User: The target is an Lrp/AsnC family transcriptional regulator from Actinomycetes: MIRRFTAELDLTALGRPVQALVAVHVYPPSRAVLQPFRDWVHTVPEVMGIFITTGSDDFLLHVAVSSTDELYSFVADRLTRHKEVMEVRTHIIYEHLTRRAIEATRPVTPPRNSGPS

The starting nanobody, numbered sequentially: QVQLVESGGGLVQPGGSLRLSCAASGFTVSNNLMAWFRQAPGKEREGVSWLFGLSGGPTYVDSVKDRFTISRHNANNTVYLQMNMLKPEDTAIYYCAANGPGFFTYNFRRYEYWGQGTQVTVSS

A model of the two together, with the target as the first chain:
């Protein structure tokens, strides 16, 4: 069940030691408003990842920047320029722990090598 | 304990100027979202101006753009609203409001800290 191999980058070595989760509430929450905002955020180099979530926020952005000043400027000057952005919550990440090995919740069935090819 | 105290309100003629002050204690104005709201008689509380973080630029509601200026003075832990070219429509109770760092919102119902308000009356 391996989809791809990737490298884990050292964001500090790339000049992005400040990381945050930025929760964004967009109004109105229609596809006509959400999709252009999503497409714009996907072009933003400070955004490492985008989560589209249920609940009170529409987007949760993983942001990496050089300083807390740059983080708040991104929020105040880039995000809030979008009229559809009603609310932004910024959570600075002090520590991010990930699991090196992921266990299946049930036995893993090997991929079937019998499809048309 | 967080406390916000507004001052500087009063009676002024149309075209006049006032400077409102919001003195904060129990937190640092440079680290927080600071905002001014106002409420005219019989109306819902509305946003006037927002100042976010150290580097974020100020935001204004369109009706006060180019007439009002929000600023902060970190040494005395105070936020100001300079109001120029005042109109009768600006008559309201003005409130200082704040949220903790990293929480920007236009929704007045989402603010955690409020002052008691200061009355501004623009009348001939």

All structures and binding outcomes here are computed, not measured.

What does G57S do to the binder?

Model: The predicted effect is positive. G57, in CDR2, has no steady target contact, while serine brushes target D77, perhaps offering that acid a polar partner. This mutant becomes the incumbent, the design that further changes build on.

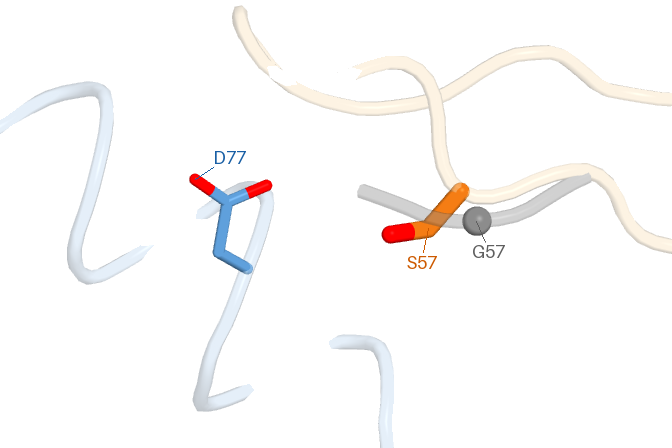
G57S near target D77, with the old binder laid onto the new pose (old side chain gray, new orange, target residues blue). Throughout, dashed lines are the polar contacts of just the one model drawn; the text goes by what most predictions agree on, which may be fewer bonds.

User: What about S55G/S57Y/F103S?

Model: The calculation strongly disfavors it. In the incumbent, S55 hydrogen-bonds to target D77, S57 grazes the same residue, and F103 in CDR3 rests against target E87 and R89. The mutant cannot be placed reliably, and no single change can be blamed.

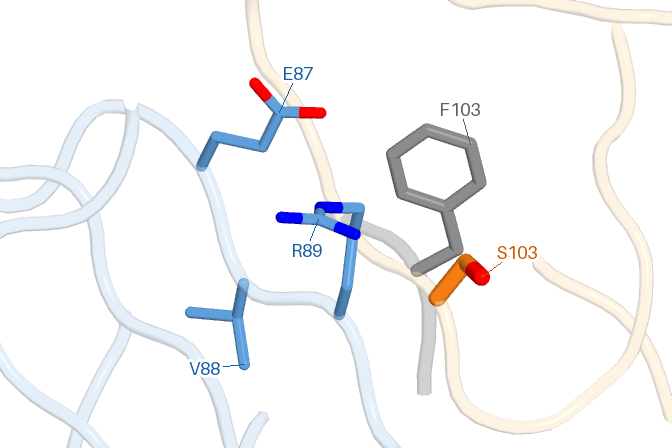
F103S with target E87, V88 and R89.

User: And T105S?

Model: It is expected to enhance affinity. Like threonine, serine at this CDR3 position touches and hydrogen-bonds to target E87, so local contacts do not explain the gain. A rearrangement in CDR2 may: S55 trades its hydrogen bond to target D77 for bonds to target S73 and the D69 backbone, while the binder's S57 backbone picks up D77. The incumbent is now G57S/T105S.

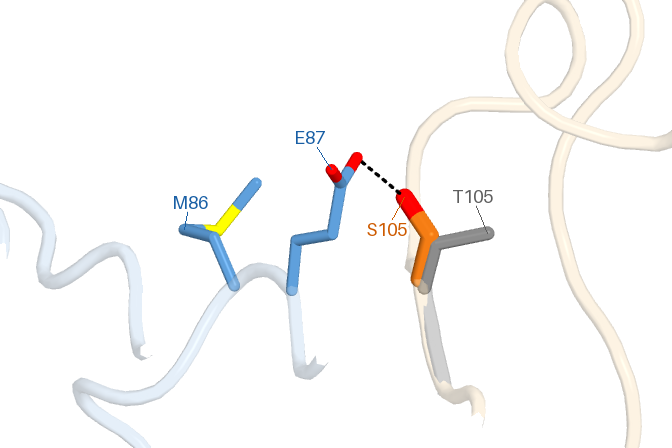
T105S beside target M86 and E87.

User: How does F52Y/L54I/S57P fare?

Model: This CDR2 mutant is predicted to destabilize the complex. F52 lies against target A76 and T80, but tyrosine keeps only A76. Isoleucine, like L54, just reaches target D69. Proline touches target D77 but lacks serine's hydroxyl and backbone NH for hydrogen bonding. Binder S55 also loses bonds to target D69 and S73, so a thinner polar network may be responsible.

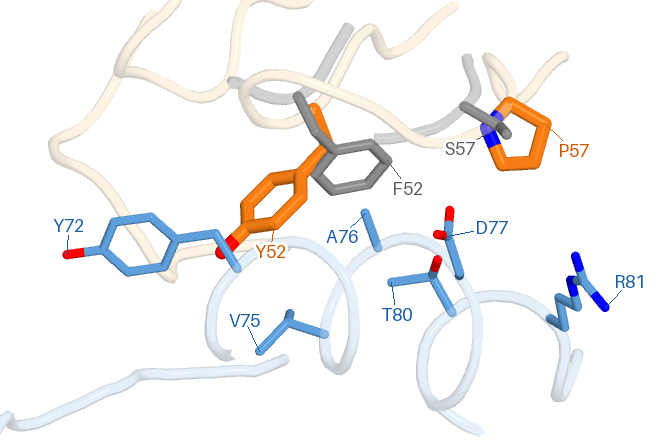
F52Y/S57P with target Y72, A76, D77 and T80.

User: What happens with L54K/S55W/P101W?

Model: The predicted effect is strongly negative. In the incumbent, L54 skims target D69, S55 hydrogen-bonds to target D69 and S73, and P101 in CDR3 leans on target Y72. The tryptophans may be too bulky here, but there is no dependable pose to confirm it.

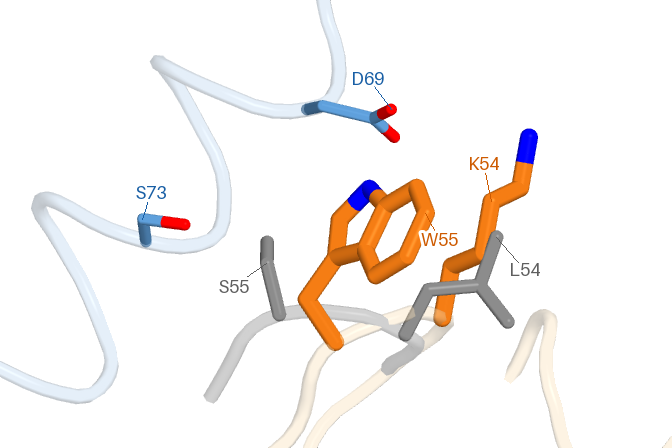
L54K/S55W laid onto the earlier pose, near target D69 and S73.

User: And G102N alone?

Model: It is expected to reduce affinity sharply. Asparagine keeps this CDR3 glycine's backbone pairing with target T90, nestles against target Y72 and T90, and hydrogen-bonds to Y72. Binder F52 also reaches target V75. However, binder S55 loses its bonds to target S73, and binder P101 leaves Y72. Those losses may outweigh the gains, and the incumbent keeps glycine.

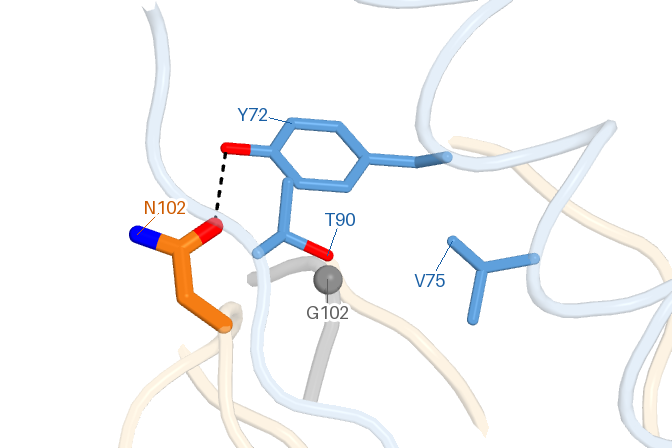
G102N among target Y72, V75 and T90.

User: What does F104P do?

Model: It is predicted to destabilize the complex severely. F104, in CDR3, sits against target T80, M86 and V88 and pairs its backbone with V88, in a target strand. Proline has neither the aromatic ring nor a backbone NH, which may be why no credible pose emerges.

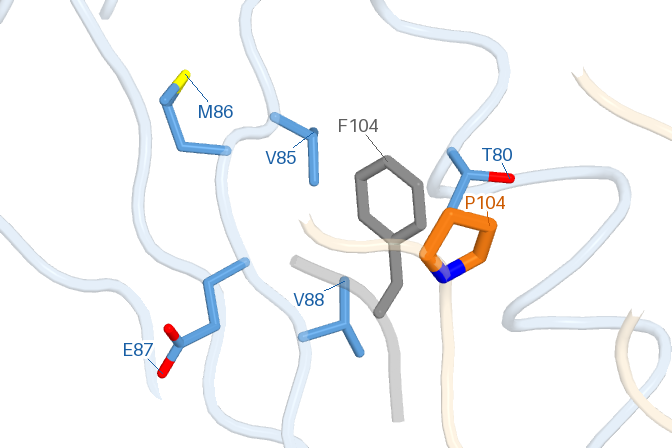
F104P laid onto the earlier pose, with target T80, M86 and V88.

User: How about S57K/S105V/Y106I?

Model: This mutant is heavily disfavored by the calculation. It removes the serine hydroxyls that bond to target D77 and E87, and replaces CDR3's Y106, which touches target M86 and pairs with its backbone. Its placement is too uncertain to reveal new contacts.

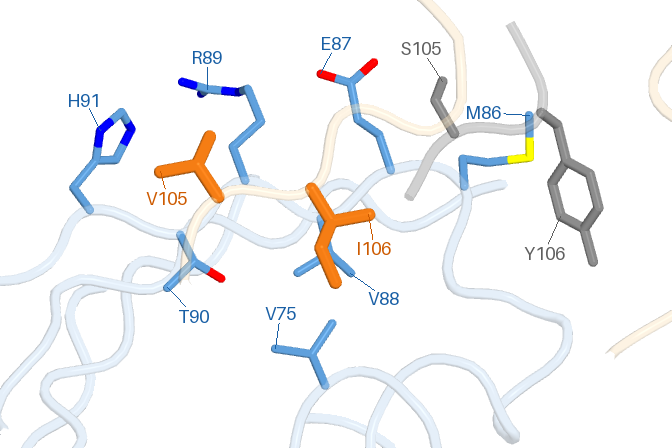
S105V/Y106I laid onto the earlier pose, along target M86, E87 and V88.

User: And G102R?

Model: A large reduction in affinity is expected. Arginine retains the backbone pairing with target T90 and adds packing against target Y72 and T90. Binder F52 gains target V75, while binder F104 loses target M86. These modest differences do not readily explain so large a drop.

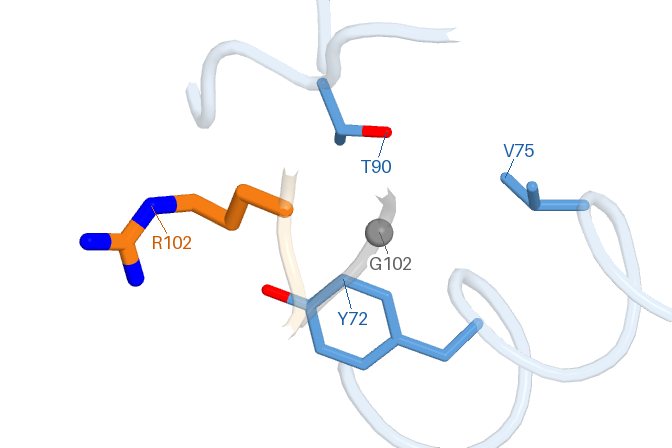
G102R with target Y72, V75 and T90.

User: What comes of G102E/F103L/S105E?

Model: Its predicted effect is very negative. The incumbent uses G102 to pair with target T90, F103 to cover target E87 and R89, and S105 to bond to E87. Glutamate at 105 could repel E87, although the pose is unresolved and the other changes may contribute.

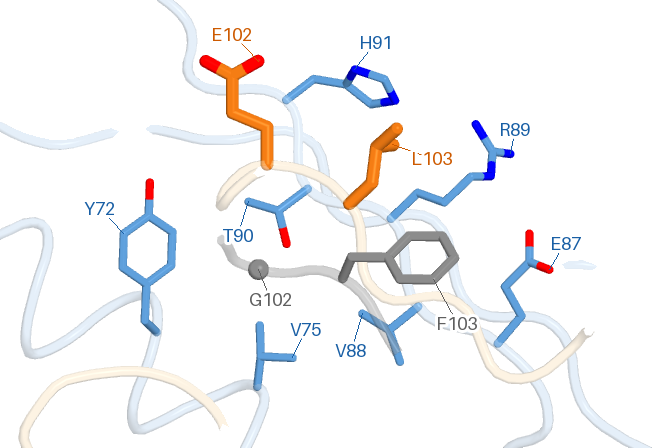
G102E/F103L laid onto the earlier pose, near target Y72, E87, R89 and T90.

User: And F52L/G102Y/S105G?

Model: The calculation disfavors it by a wide margin. Tyrosine spreads across target L71, Y72, T90 and I92, and binder L54 also meets Y72. But the backbone-to-backbone pairing with T90 goes, L52 loses target A76, G105 gives up the bond to target E87, and S55 loses its bonds to target D69 and S73. The added packing apparently cannot compensate.

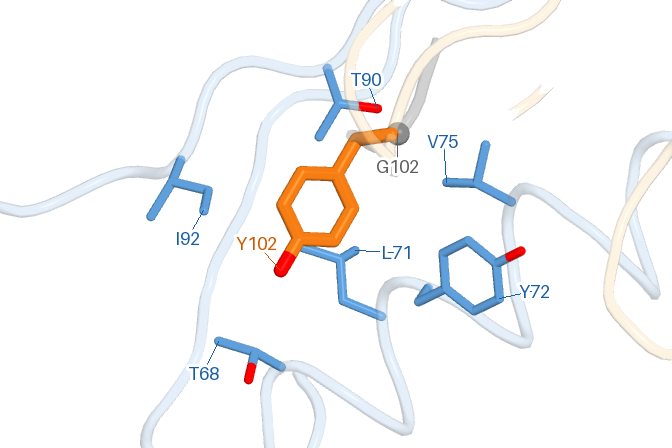
G102Y with target L71, Y72, T90 and I92.

User: What about R110Y?

Model: It is predicted to destabilize the complex greatly. R110, in CDR3, forms a salt bridge with target E87 while sitting close to the positive target R89. Tyrosine removes the charge and yields no trustworthy pose, suggesting that the attraction matters more than the repulsion.

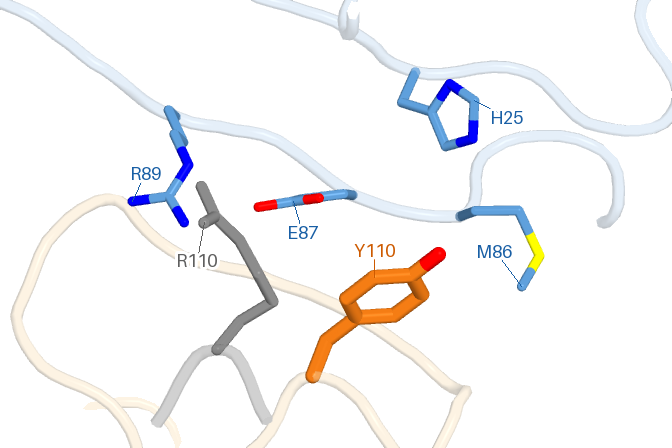
R110Y near target H25, M86, E87 and R89.

User: How does F52L/G102W/S105H do?

Model: Affinity is expected to fall steeply. The changes remove the ring lying on target A76 and T80, put a bulky indole by target T90, and replace the hydroxyl bonded to target E87. No reliable arrangement is found, and their effects cannot be separated.

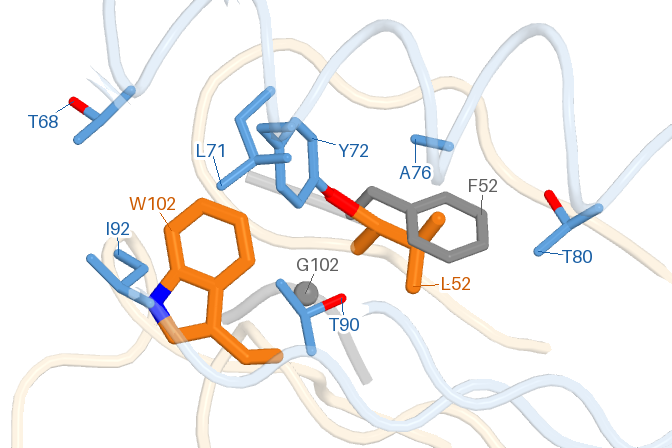
F52L/G102W with target Y72, A76, T80 and T90.

User: And S105F alone?

Model: The calculation strongly disfavors this change. Phenylalanine cannot reproduce serine's side-chain hydrogen bond to target E87, and its ring may crowd the target strand. That remains an inference, since the mutant's binding mode is unclear.

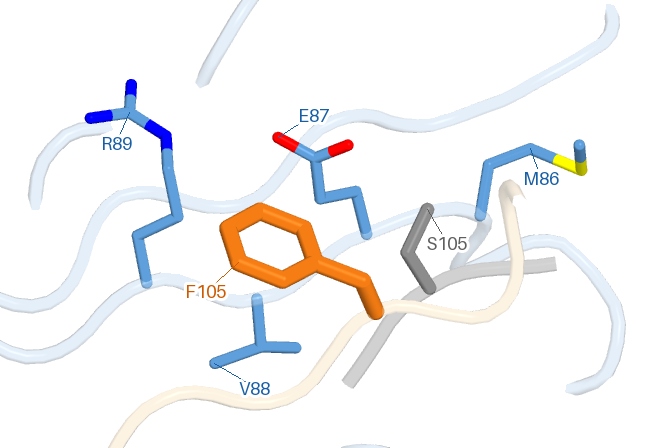
S105F laid onto the earlier pose, beside target M86, E87, V88 and R89.

User: What happens with L54S/G102N/Y106R?

Model: This mutant is predicted to stabilize the complex and becomes the incumbent. S54 hydrogen-bonds to target D69, which leucine only grazes. R106 keeps the contacts with target M86, lies along target K83, and bonds to the backbone of target T80, H82 and V85, where a helix gives way to a loop. Carbonyls at such a helix end suit arginine's positive, hydrogen-donating tip.

N102 again bonds to target Y72. Elsewhere, binder F52, G56 and T59 gain contacts with target V75, S73 and T80 respectively, while the binder's S55 backbone releases S73 and F104 leaves M86. Since G102N alone is strongly disfavored, its companions probably offset or alter its effect, but neither is tested alone.

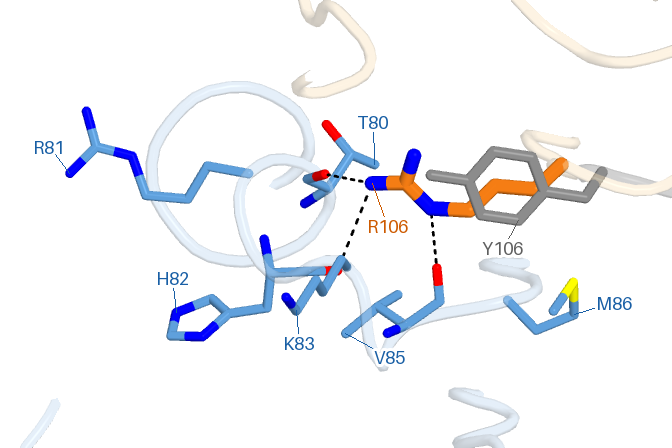
Y106R with target T80, H82, K83, V85 and M86.

User: What does N102D do from there?

Model: The predicted effect is about neutral, so the incumbent stays. Aspartate loses the hydrogen bond and packing with target Y72 but keeps its contacts with target T90, while binder T59 stops packing against target T80. Asparagine's hold on Y72 therefore seems dispensable here.

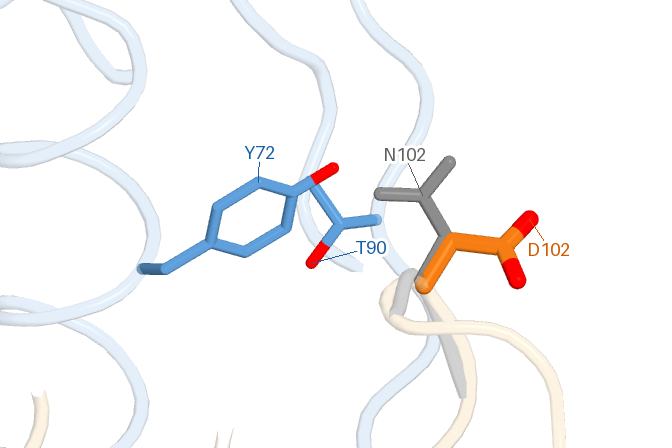
N102D beside target Y72 and T90.

User: And R106D?

Model: It is expected to reduce affinity drastically. Aspartate is short, negative and unable to donate the hydrogen bonds that arginine offers the backbone of target T80, H82 and V85. That mismatch may explain the lack of a convincing pose.

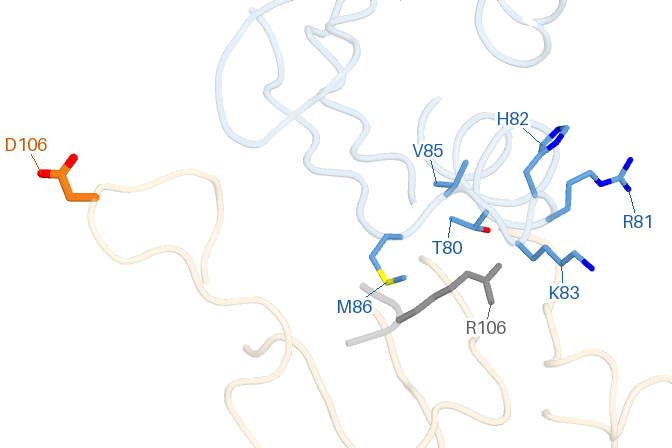
R106D laid onto the earlier pose, near target T80, H82, K83 and V85.

User: What about R106S?

Model: The predicted effect is strongly negative. Serine keeps the backbone pairing with target M86 and bonds to that backbone through its hydroxyl, but loses arginine's other contacts. The pose shifts, with binder F52 leaving target T80 and binder S55 losing its bonds to target D69 and S73. Together with R106D, this suggests that arginine's reach and charge matter in this design.

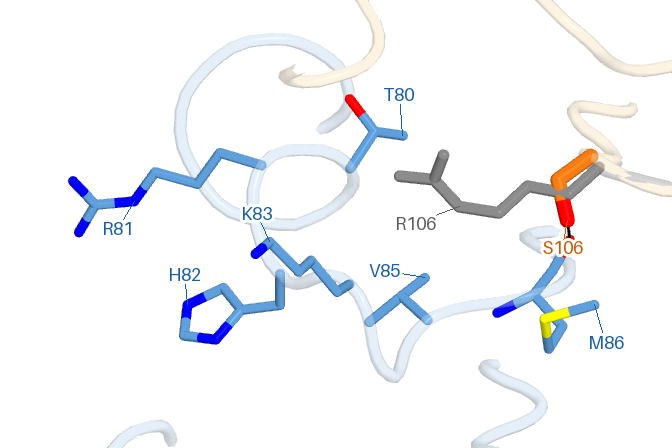
R106S with target T80, H82, K83, V85 and M86.

User: Which design is best overall?

Model: The incumbent, L54S/G57S/G102N/T105S/Y106R, which the calculation favors far above the start.

Its sequence is: QVQLVESGGGLVQPGGSLRLSCAASGFTVSNNLMAWFRQAPGKEREGVSWLFGSSGSPTYVDSVKDRFTISRHNANNTVYLQMNMLKPEDTAIYYCAANGPNFFSRNFRRYEYWGQGTQVTVSS

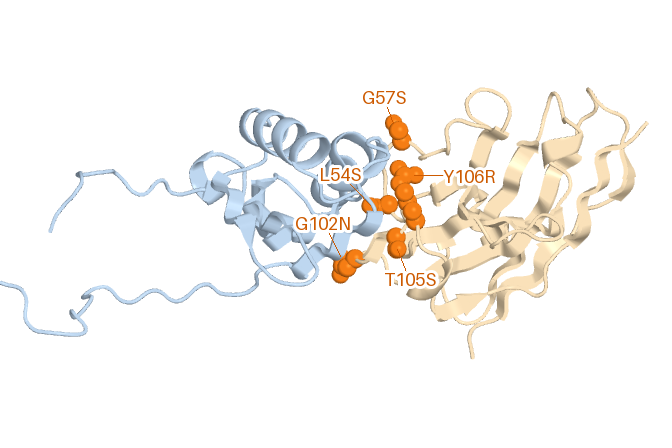
The whole final complex, with the target pale blue, the binder pale orange and side chains that differ from the start as orange spheres.

User: What does this target want from a binder?

Model: The predictions favor a CDR3 whose backbone at 102, 104 and 106 pairs with target T90, V88 and M86. They favor keeping aromatic F103 and F104 for packing, a small hydroxyl at 105 and arginine at 110 for target E87, and arginine at 106 for the backbone around the target's helix end. Position 102 depends on context: glycine beats asparagine and arginine in the earlier design, yet asparagine and aspartate fare alike alongside S54 and R106.

In CDR2, they favor F52 against target V75, A76 and T80, with small polar serines at 54, 55 and 57 facing target D69, S73 and D77 along the helix.

They disfavor proline at binder position 104, a bulky ring at 105, serine or aspartate at 106, and trading R110 for tyrosine. Large residues at 55 or 57 and proline at 57 also look risky, though they appear only in combined mutants. Extra packing tends not to be favored when it costs existing hydrogen bonds.